# Replacing side chains in a nanobody against a Desulfobacter dehydratase

The surface this nanobody covers on 3-hydroxymyristoyl/3-hydroxydecanoyl-(acyl carrier protein) dehydratase from Desulfobacter takes in the end of a helix, several strands and nearby loops. The structures here are modelled, so every effect on binding is a prediction rather than a measurement.

Target sequence: MTPSVEMADRSGPGYEVSKISMTEASIITARTIFAPESPWFDGHFPDNPIVPGIAQMSMIFDLMQRTMGPGVKLEGFKRVRFKQLIRPNTPISVLIKPAKKTPNRFEYQLTADQKVVCTGFIDIRIGQTVRPPEQGNRM

Starting nanobody: QVQLVESGGGLVQAGGSLRLSCAASGITVRTFLMAWYRQDPGKQRALVARILLGNITFYDDSVKGRFTISRDNAKNTVHLQMNSLKPEDTAVYYCNAYRVNTGADYWGQGTQVTVSS

Modelled complex:
Amino acid sequence: MTPSVEMADRSGPGYEVSKISMTEASIITARTIFAPESPWFDGHFPDNPIVPGIAQMSMIFDLMQRTMGPGVKLEGFKRVRFKQLIRPNTPISVLIKPAKKTPNRFEYQLTADQKVVCTGFIDIRIGQTVRPPEQGNRM
Amino acid sequence: QVQLVESGGGLVQAGGSLRLSCAASGITVRTFLMAWYRQDPGKQRALVARILLGNITFYDDSVKGRFTISRDNAKNTVHLQMNSLKPEDTAVYYCNAYRVNTGADYWGQGTQVTVSS
């Protein structure tokens, strides 16, 4: 029996996240990477895999949910600009920070290979979180 | 071990005010996302207010302008100032702490708020 490289974990978000943090100024940083096996590359494009714009936006919202807690809902994206293509296995640095004077808006920037590859704004809201009573606190 | 203890609930007439407190031990409120949730009888818990590490706050639309969440790092407490209370605010209120890097999620036992008309 040959040990096989497992297919990418298709139950996950399709990228790896590391070094996620939030400062006391509510500035979020993270490092992410899309492995070549990511399902985001299915059909996008044959022999020329490129991280789709929708995958980048999905990743930004996922990071907001991880850092802002449960119950965060997406209102929308604004002024999204895709400046450079992102190839598989390219480390991405993510920066998200509060927009001035707009409490529900965050400005974000993706950097790869020391170049800004994507910028935009994400608007969120606190939605009603449907949670049953919990058993106990967790570490 | 982590413990969150709510206090300050009670009976109040409509239009009145209450200040809820959440005393934390085993964690430092400065480094957690802190929140208040409430639960109506027969319903699930709903987010009322959340305060981030940078003291940026979010509120459910039903309480904006009436409720204020705040954090006192020196006393290791979180508060919910509830003004202009309405009968619809009647609920059990829970303190919640969420740690970004680990996803740790802690809850208090709740404090009853009852607003009479």

Residues are numbered sequentially along each chain, with no antibody numbering scheme. Each candidate carries replacements in the nanobody and is compared with the parent sequence, the best design up to that point.

## Candidate 1

In CDR2, R50 hydrogen-bonds to the backbone of target M68 and P70 and lies against G69, while L52 packs on target M68. What does R50T+L52D do?

Computed binding goes down, and the candidate has no reliable placement on the target. Threonine is probably too short to reach those backbone groups, and aspartate brings a charge beside methionine. Either could be responsible.

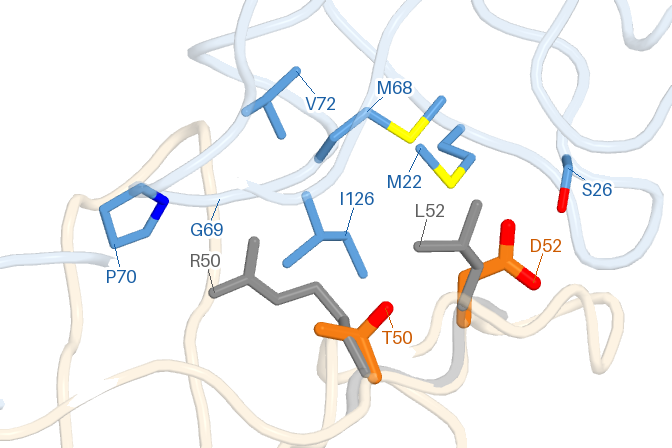
R50T+L52D is laid onto the parent's pose near target M68, G69 and P70, with old side chains gray, new ones orange and target residues blue. Dashes in these pictures mark polar contacts in a single prediction; only those that persist from model to model count as bonds in the text.

## Candidate 2

N101 in CDR3 only grazes target I20 and S21. How does N101V fare?

The modelled interaction gets stronger, and N101V joins the parent sequence. The valine packs on target I20, suggesting that a nonpolar side chain suits this hydrocarbon neighbor better than an amide does.

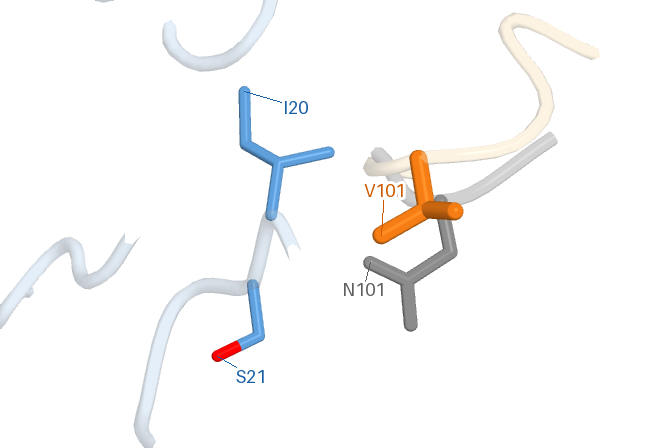
N101V is shown with target I20 and S21.

## Candidate 3

L53 in CDR2 rests on target M22, T23 and E24, and its backbone hydrogen-bonds to target S26. What follows from L53K?

Computed binding drops sharply, and no dependable pose emerges. Lysine might seem a natural partner for target E24, but a nearby opposite charge is evidently not enough in this parent. There are no trustworthy contacts to explain the loss.

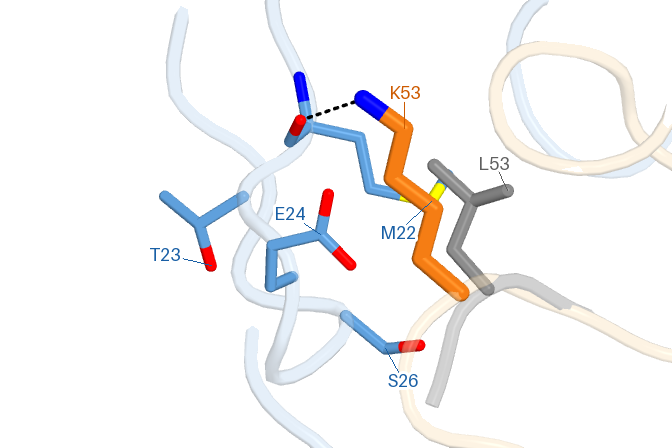
L53K is shown with target M22, T23, E24 and S26.

## Candidate 4

R50 binds the target backbone at M68 and P70, and F58 in CDR2 covers target N104, F106, I124 and I126. What happens with R50N+F58L?

The modelled interaction gets much weaker, leaving the nanobody's position uncertain. Asparagine can donate hydrogen bonds but may lack arginine's reach. Leucine keeps position 58 nonpolar, though its effect cannot be separated here.

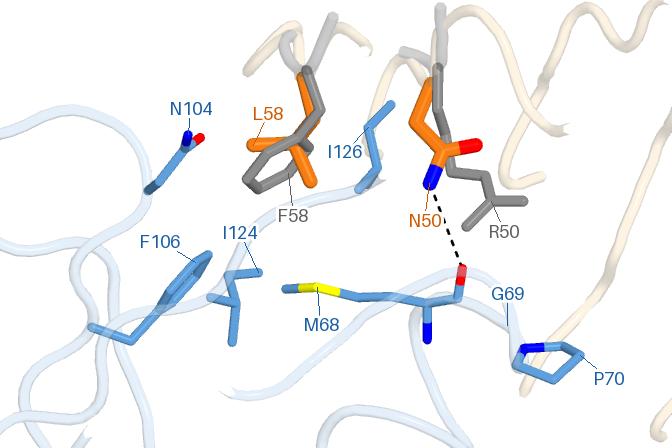
R50N+F58L is shown with target M68, G69, P70, N104, F106, I124 and I126.

## Candidate 5

V100 in CDR3 touches target M22 and T67, while R50 meets the target from M68 to P70. How does the aromatic pair R50Y+V100F perform?

Computed binding falls steeply, with no convincing arrangement of the complex. Tyrosine probably cannot reproduce arginine's hydrogen bonds, and phenylalanine may crowd the space that valine fills.

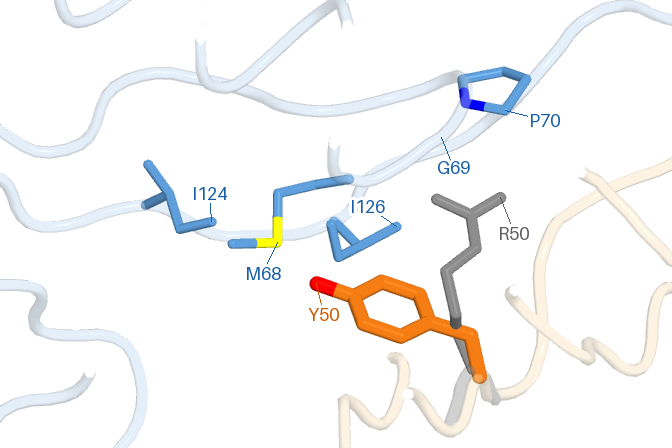
R50Y is laid onto the parent's pose beside target M68, G69 and P70.

## Candidate 6

L33 in CDR1 and L52 in CDR2 both pack on target M68. What is the effect of L33F+L52Y?

A far weaker modelled interaction results, and the pose is unresolved. Aromatic rings often pair well with methionine, but two around the same residue may be too bulky. Neither replacement is tested alone.

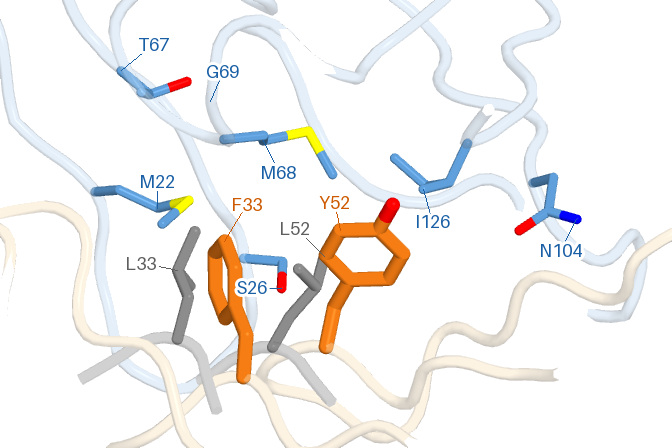
L33F+L52Y is shown around target M68, with M22, S26 and T67.

## Candidate 7

L53 lies along target M22 to E24, and V100 sits against target M22 and T67. Where does L53N+V100K lead?

Computed binding goes down a long way, and the nanobody finds no settled position. Both replacements put polar groups near target M22, which may cost nonpolar packing.

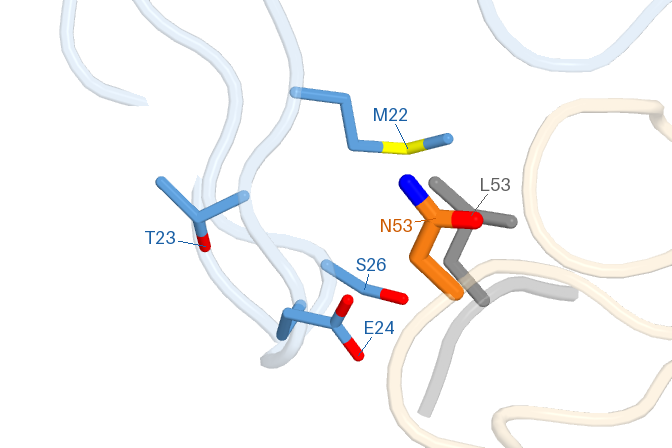
L53N is shown with target M22, T23, E24 and S26.

## Candidate 8

L53 contacts target M22 to E24 and S26, and I56, also in CDR2, packs on target P98. What comes of L53I+I56P?

The modelled interaction weakens greatly, without a credible pose. Isoleucine branches closer to the backbone than leucine, while proline restricts the backbone and removes its NH. Either might distort CDR2, even though both are nonpolar.

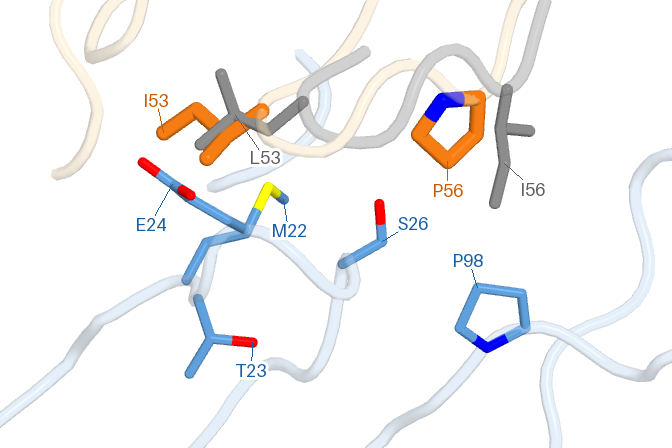
L53I+I56P is shown with target M22, T23, E24, S26 and P98.

## Candidate 9

R30 in CDR1 forms a salt bridge with target E24, and Y98 in CDR3 lies on target G69 and P70. What does R30N+Y98F change?

Computed binding is much lower, and the binding geometry is in doubt. Neutral asparagine cannot keep the salt bridge, which is a plausible cause. Losing the tyrosine hydroxyl may also matter.

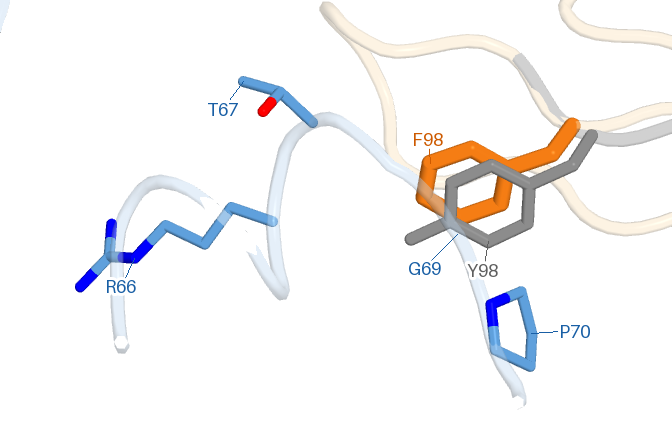
Y98F is shown with target R66, T67, G69 and P70.

## Candidate 10

Y98 covers target G69 and P70, just past the helix. How does Y98W compare?

Computed binding goes up, so Y98W is carried forward. Tryptophan keeps those contacts and extends onto target R66 and T67, while nanobody D60 gains a hydrogen bond to target Q128. The broader ring probably covers the junction of helix and loop more fully.

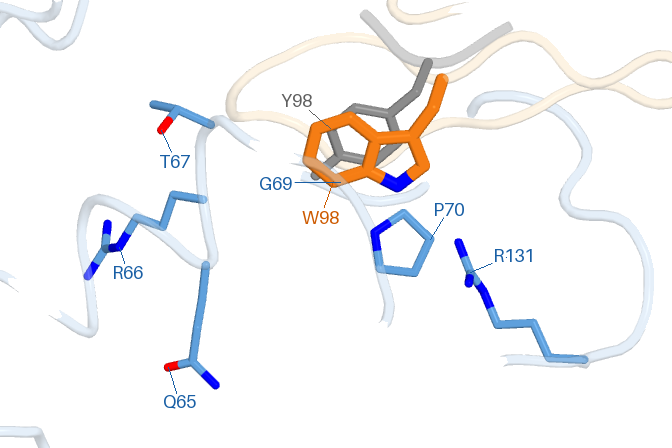
Y98W is shown with target R66, T67, G69 and P70.

## Candidate 11

L53 now touches target M22 and E24, with its backbone bonded to target S26, and F58 packs on target N104, I124 and I126. What happens with L53K+F58L?

The modelled interaction gets stronger, and both replacements enter the parent sequence. K53 keeps leucine's contacts and adds a hydrogen bond to the backbone of target M22. L58 retains phenylalanine's partners, and framework L47 picks up target G71. Nanobody R30 loses its packing on target E24 but keeps the salt bridge, and the D60 hydrogen bond disappears.

L53K alone lowers computed binding sharply in candidate 3, so its effect seems to depend on context, perhaps on L58, W98 or both. The tolerance of L58 here also points to R50N as the likelier problem in candidate 4.

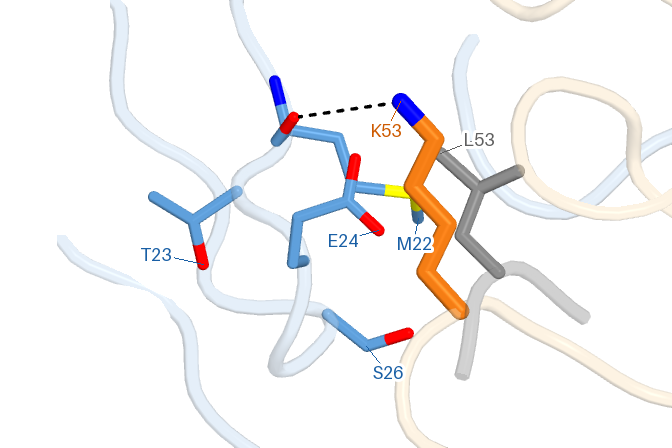
L53K is shown with target M22, T23, E24 and S26.

## Candidate 12

R30 pairs with target E24, and R50 hydrogen-bonds to the backbone of target M68 and P70. What is the result of R30K+R50N?

Computed binding plunges, and the model offers no firm pose. Lysine preserves the charge at position 30, so suspicion falls more on R50N. Every candidate lacking R50 loses ground, although each carries a second replacement.

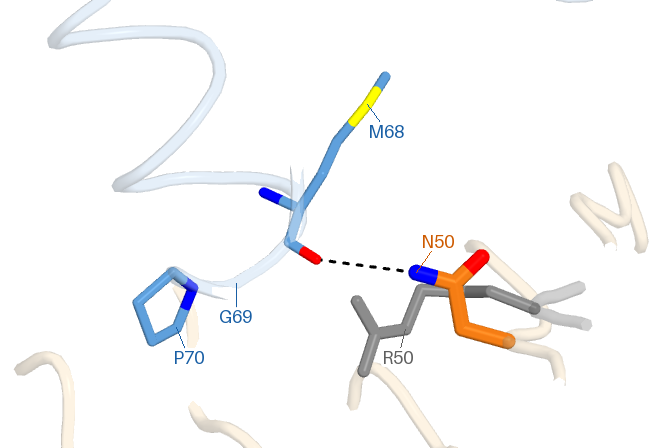
R50N is shown with target M68, G69 and P70.

## Candidate 13

In CDR2, N55 has no lasting contact with the target, and I56 packs on target P98. How does N55P+I56T turn out?

Computed binding rises, and the parent sequence takes on both replacements. P55 rests on target A25. T56 still touches target P98 and hydrogen-bonds to target S26 through both side chain and backbone. Nanobody L52 gains target M22 and F106, and R30 packs on target E24 again, while K53 loses its packing on E24 and G54 its backbone bond to it.

Proline may steady the turn while threonine supplies a polar partner for serine, but their contributions cannot be separated.

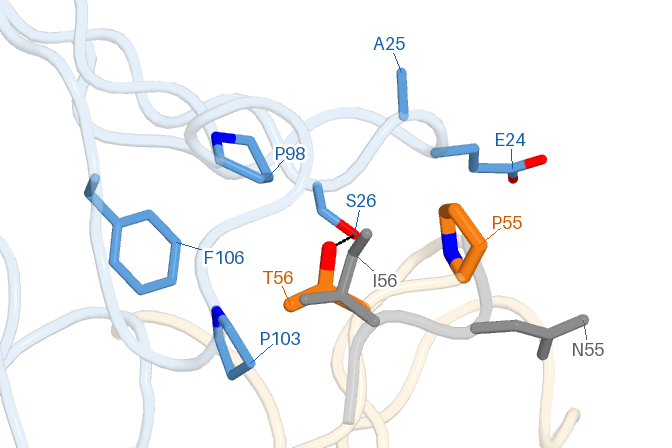
N55P+I56T is shown with target E24, A25, S26 and P98.

## Candidate 14

L33 sits against target M68 at the end of the helix. What does L33N do there?

The modelled interaction gets much weaker. N33 hydrogen-bonds to the backbone of target T67 and M68, but the packing on methionine is gone, as is a backbone-to-backbone bond between nanobody K53 and target S26. The new bonds apparently cannot make up for these losses and the cost of taking an amide out of water.

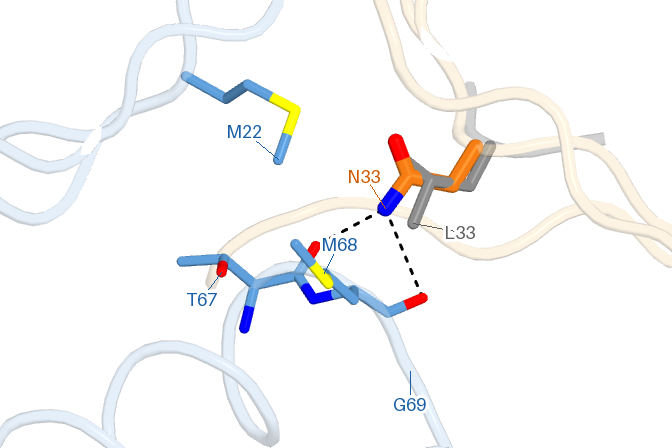
L33N is shown with target M22, T67, M68 and G69.

## Candidate 15

A104 in CDR3 makes no consistent contact with the target. What follows from A104Q?

Computed binding stays about level, and the parent sequence is kept. Glutamine finds no steady partner either, probably because this position lies outside the interface. Nanobody K53 regains packing on target E24, with no clear benefit.

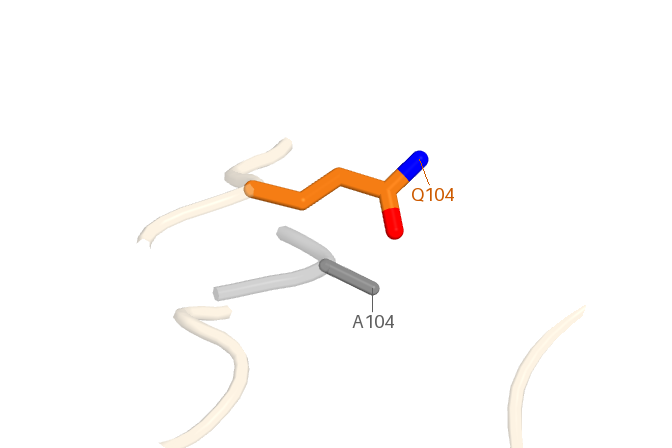
A104Q is shown with no target residue close enough to draw.

## Candidate 16

In CDR1, T31 only brushes target E24, while L33 packs on target M68. What is the effect of T31S+L33N?

Computed binding goes down. S31 has no stable target contact. N33 again trades packing for hydrogen bonds to the backbone of target T67 and M68, and K53 again loses its backbone-to-backbone bond with target S26. The same trade probably causes the decline, but the contacts do not explain why it is milder than with L33N alone.

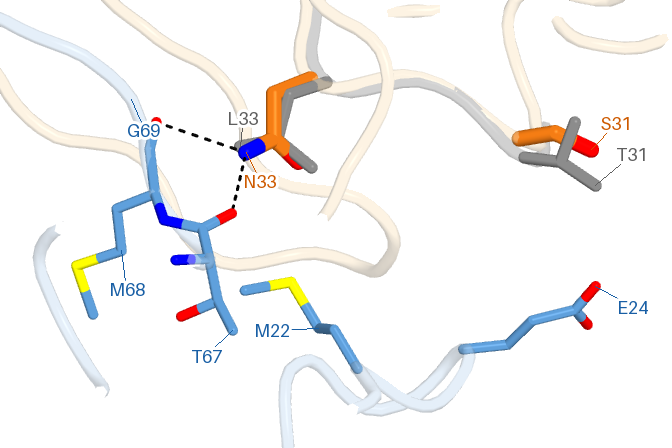
T31S+L33N is shown with target M22, E24, T67, M68 and G69.

## The resulting design

The best design is candidate 13, which carries L53K+N55P+I56T+F58L+Y98W+N101V relative to the start. Its modelled interaction is far stronger than the starting nanobody's, and its interface is predicted with confidence.

Final nanobody: QVQLVESGGGLVQAGGSLRLSCAASGITVRTFLMAWYRQDPGKQRALVARILKGPTTLYDDSVKGRFTISRDNAKNTVHLQMNSLKPEDTAVYYCNAWRVVTGADYWGQGTQVTVSS

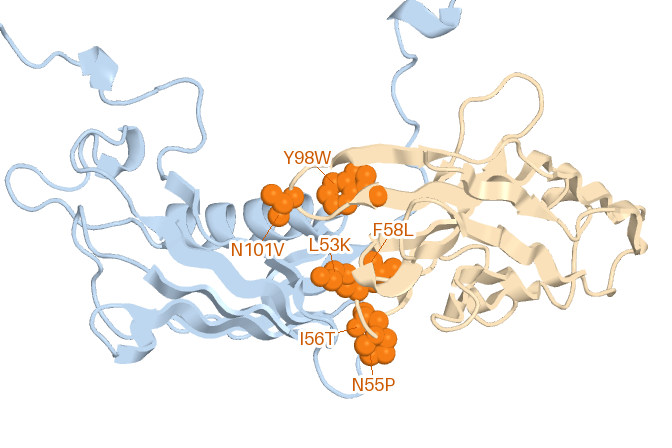
The final complex shows the target in pale blue and the nanobody in pale orange, with side chains that differ from the start as orange spheres.

## What this target wants from a binder

Around the target's helix end, the predictions favor nonpolar packing combined with long-reaching hydrogen bonds. Nanobody L33 and L52 flank target M68, R50 reaches the backbone of target M68 and P70, and the broad ring of W98 covers target T67, G69 and P70.

Along target I20 to S26, they favor compact valines at nanobody positions 100 and 101, against target M22 and I20 respectively, and keeping R30 opposite target E24. P55 and T56 work as a pair at target A25 and S26. K53 is favored only in context, here alongside W98 and L58, the leucine that covers target I124 and I126.

The predictions argue against trading L33's packing for hydrogen bonds. Less firmly, because the replacements come in pairs, they discourage replacing R50, putting aromatics at both 33 and 52, placing a charge at 52, or putting a bulky or charged side chain at 100.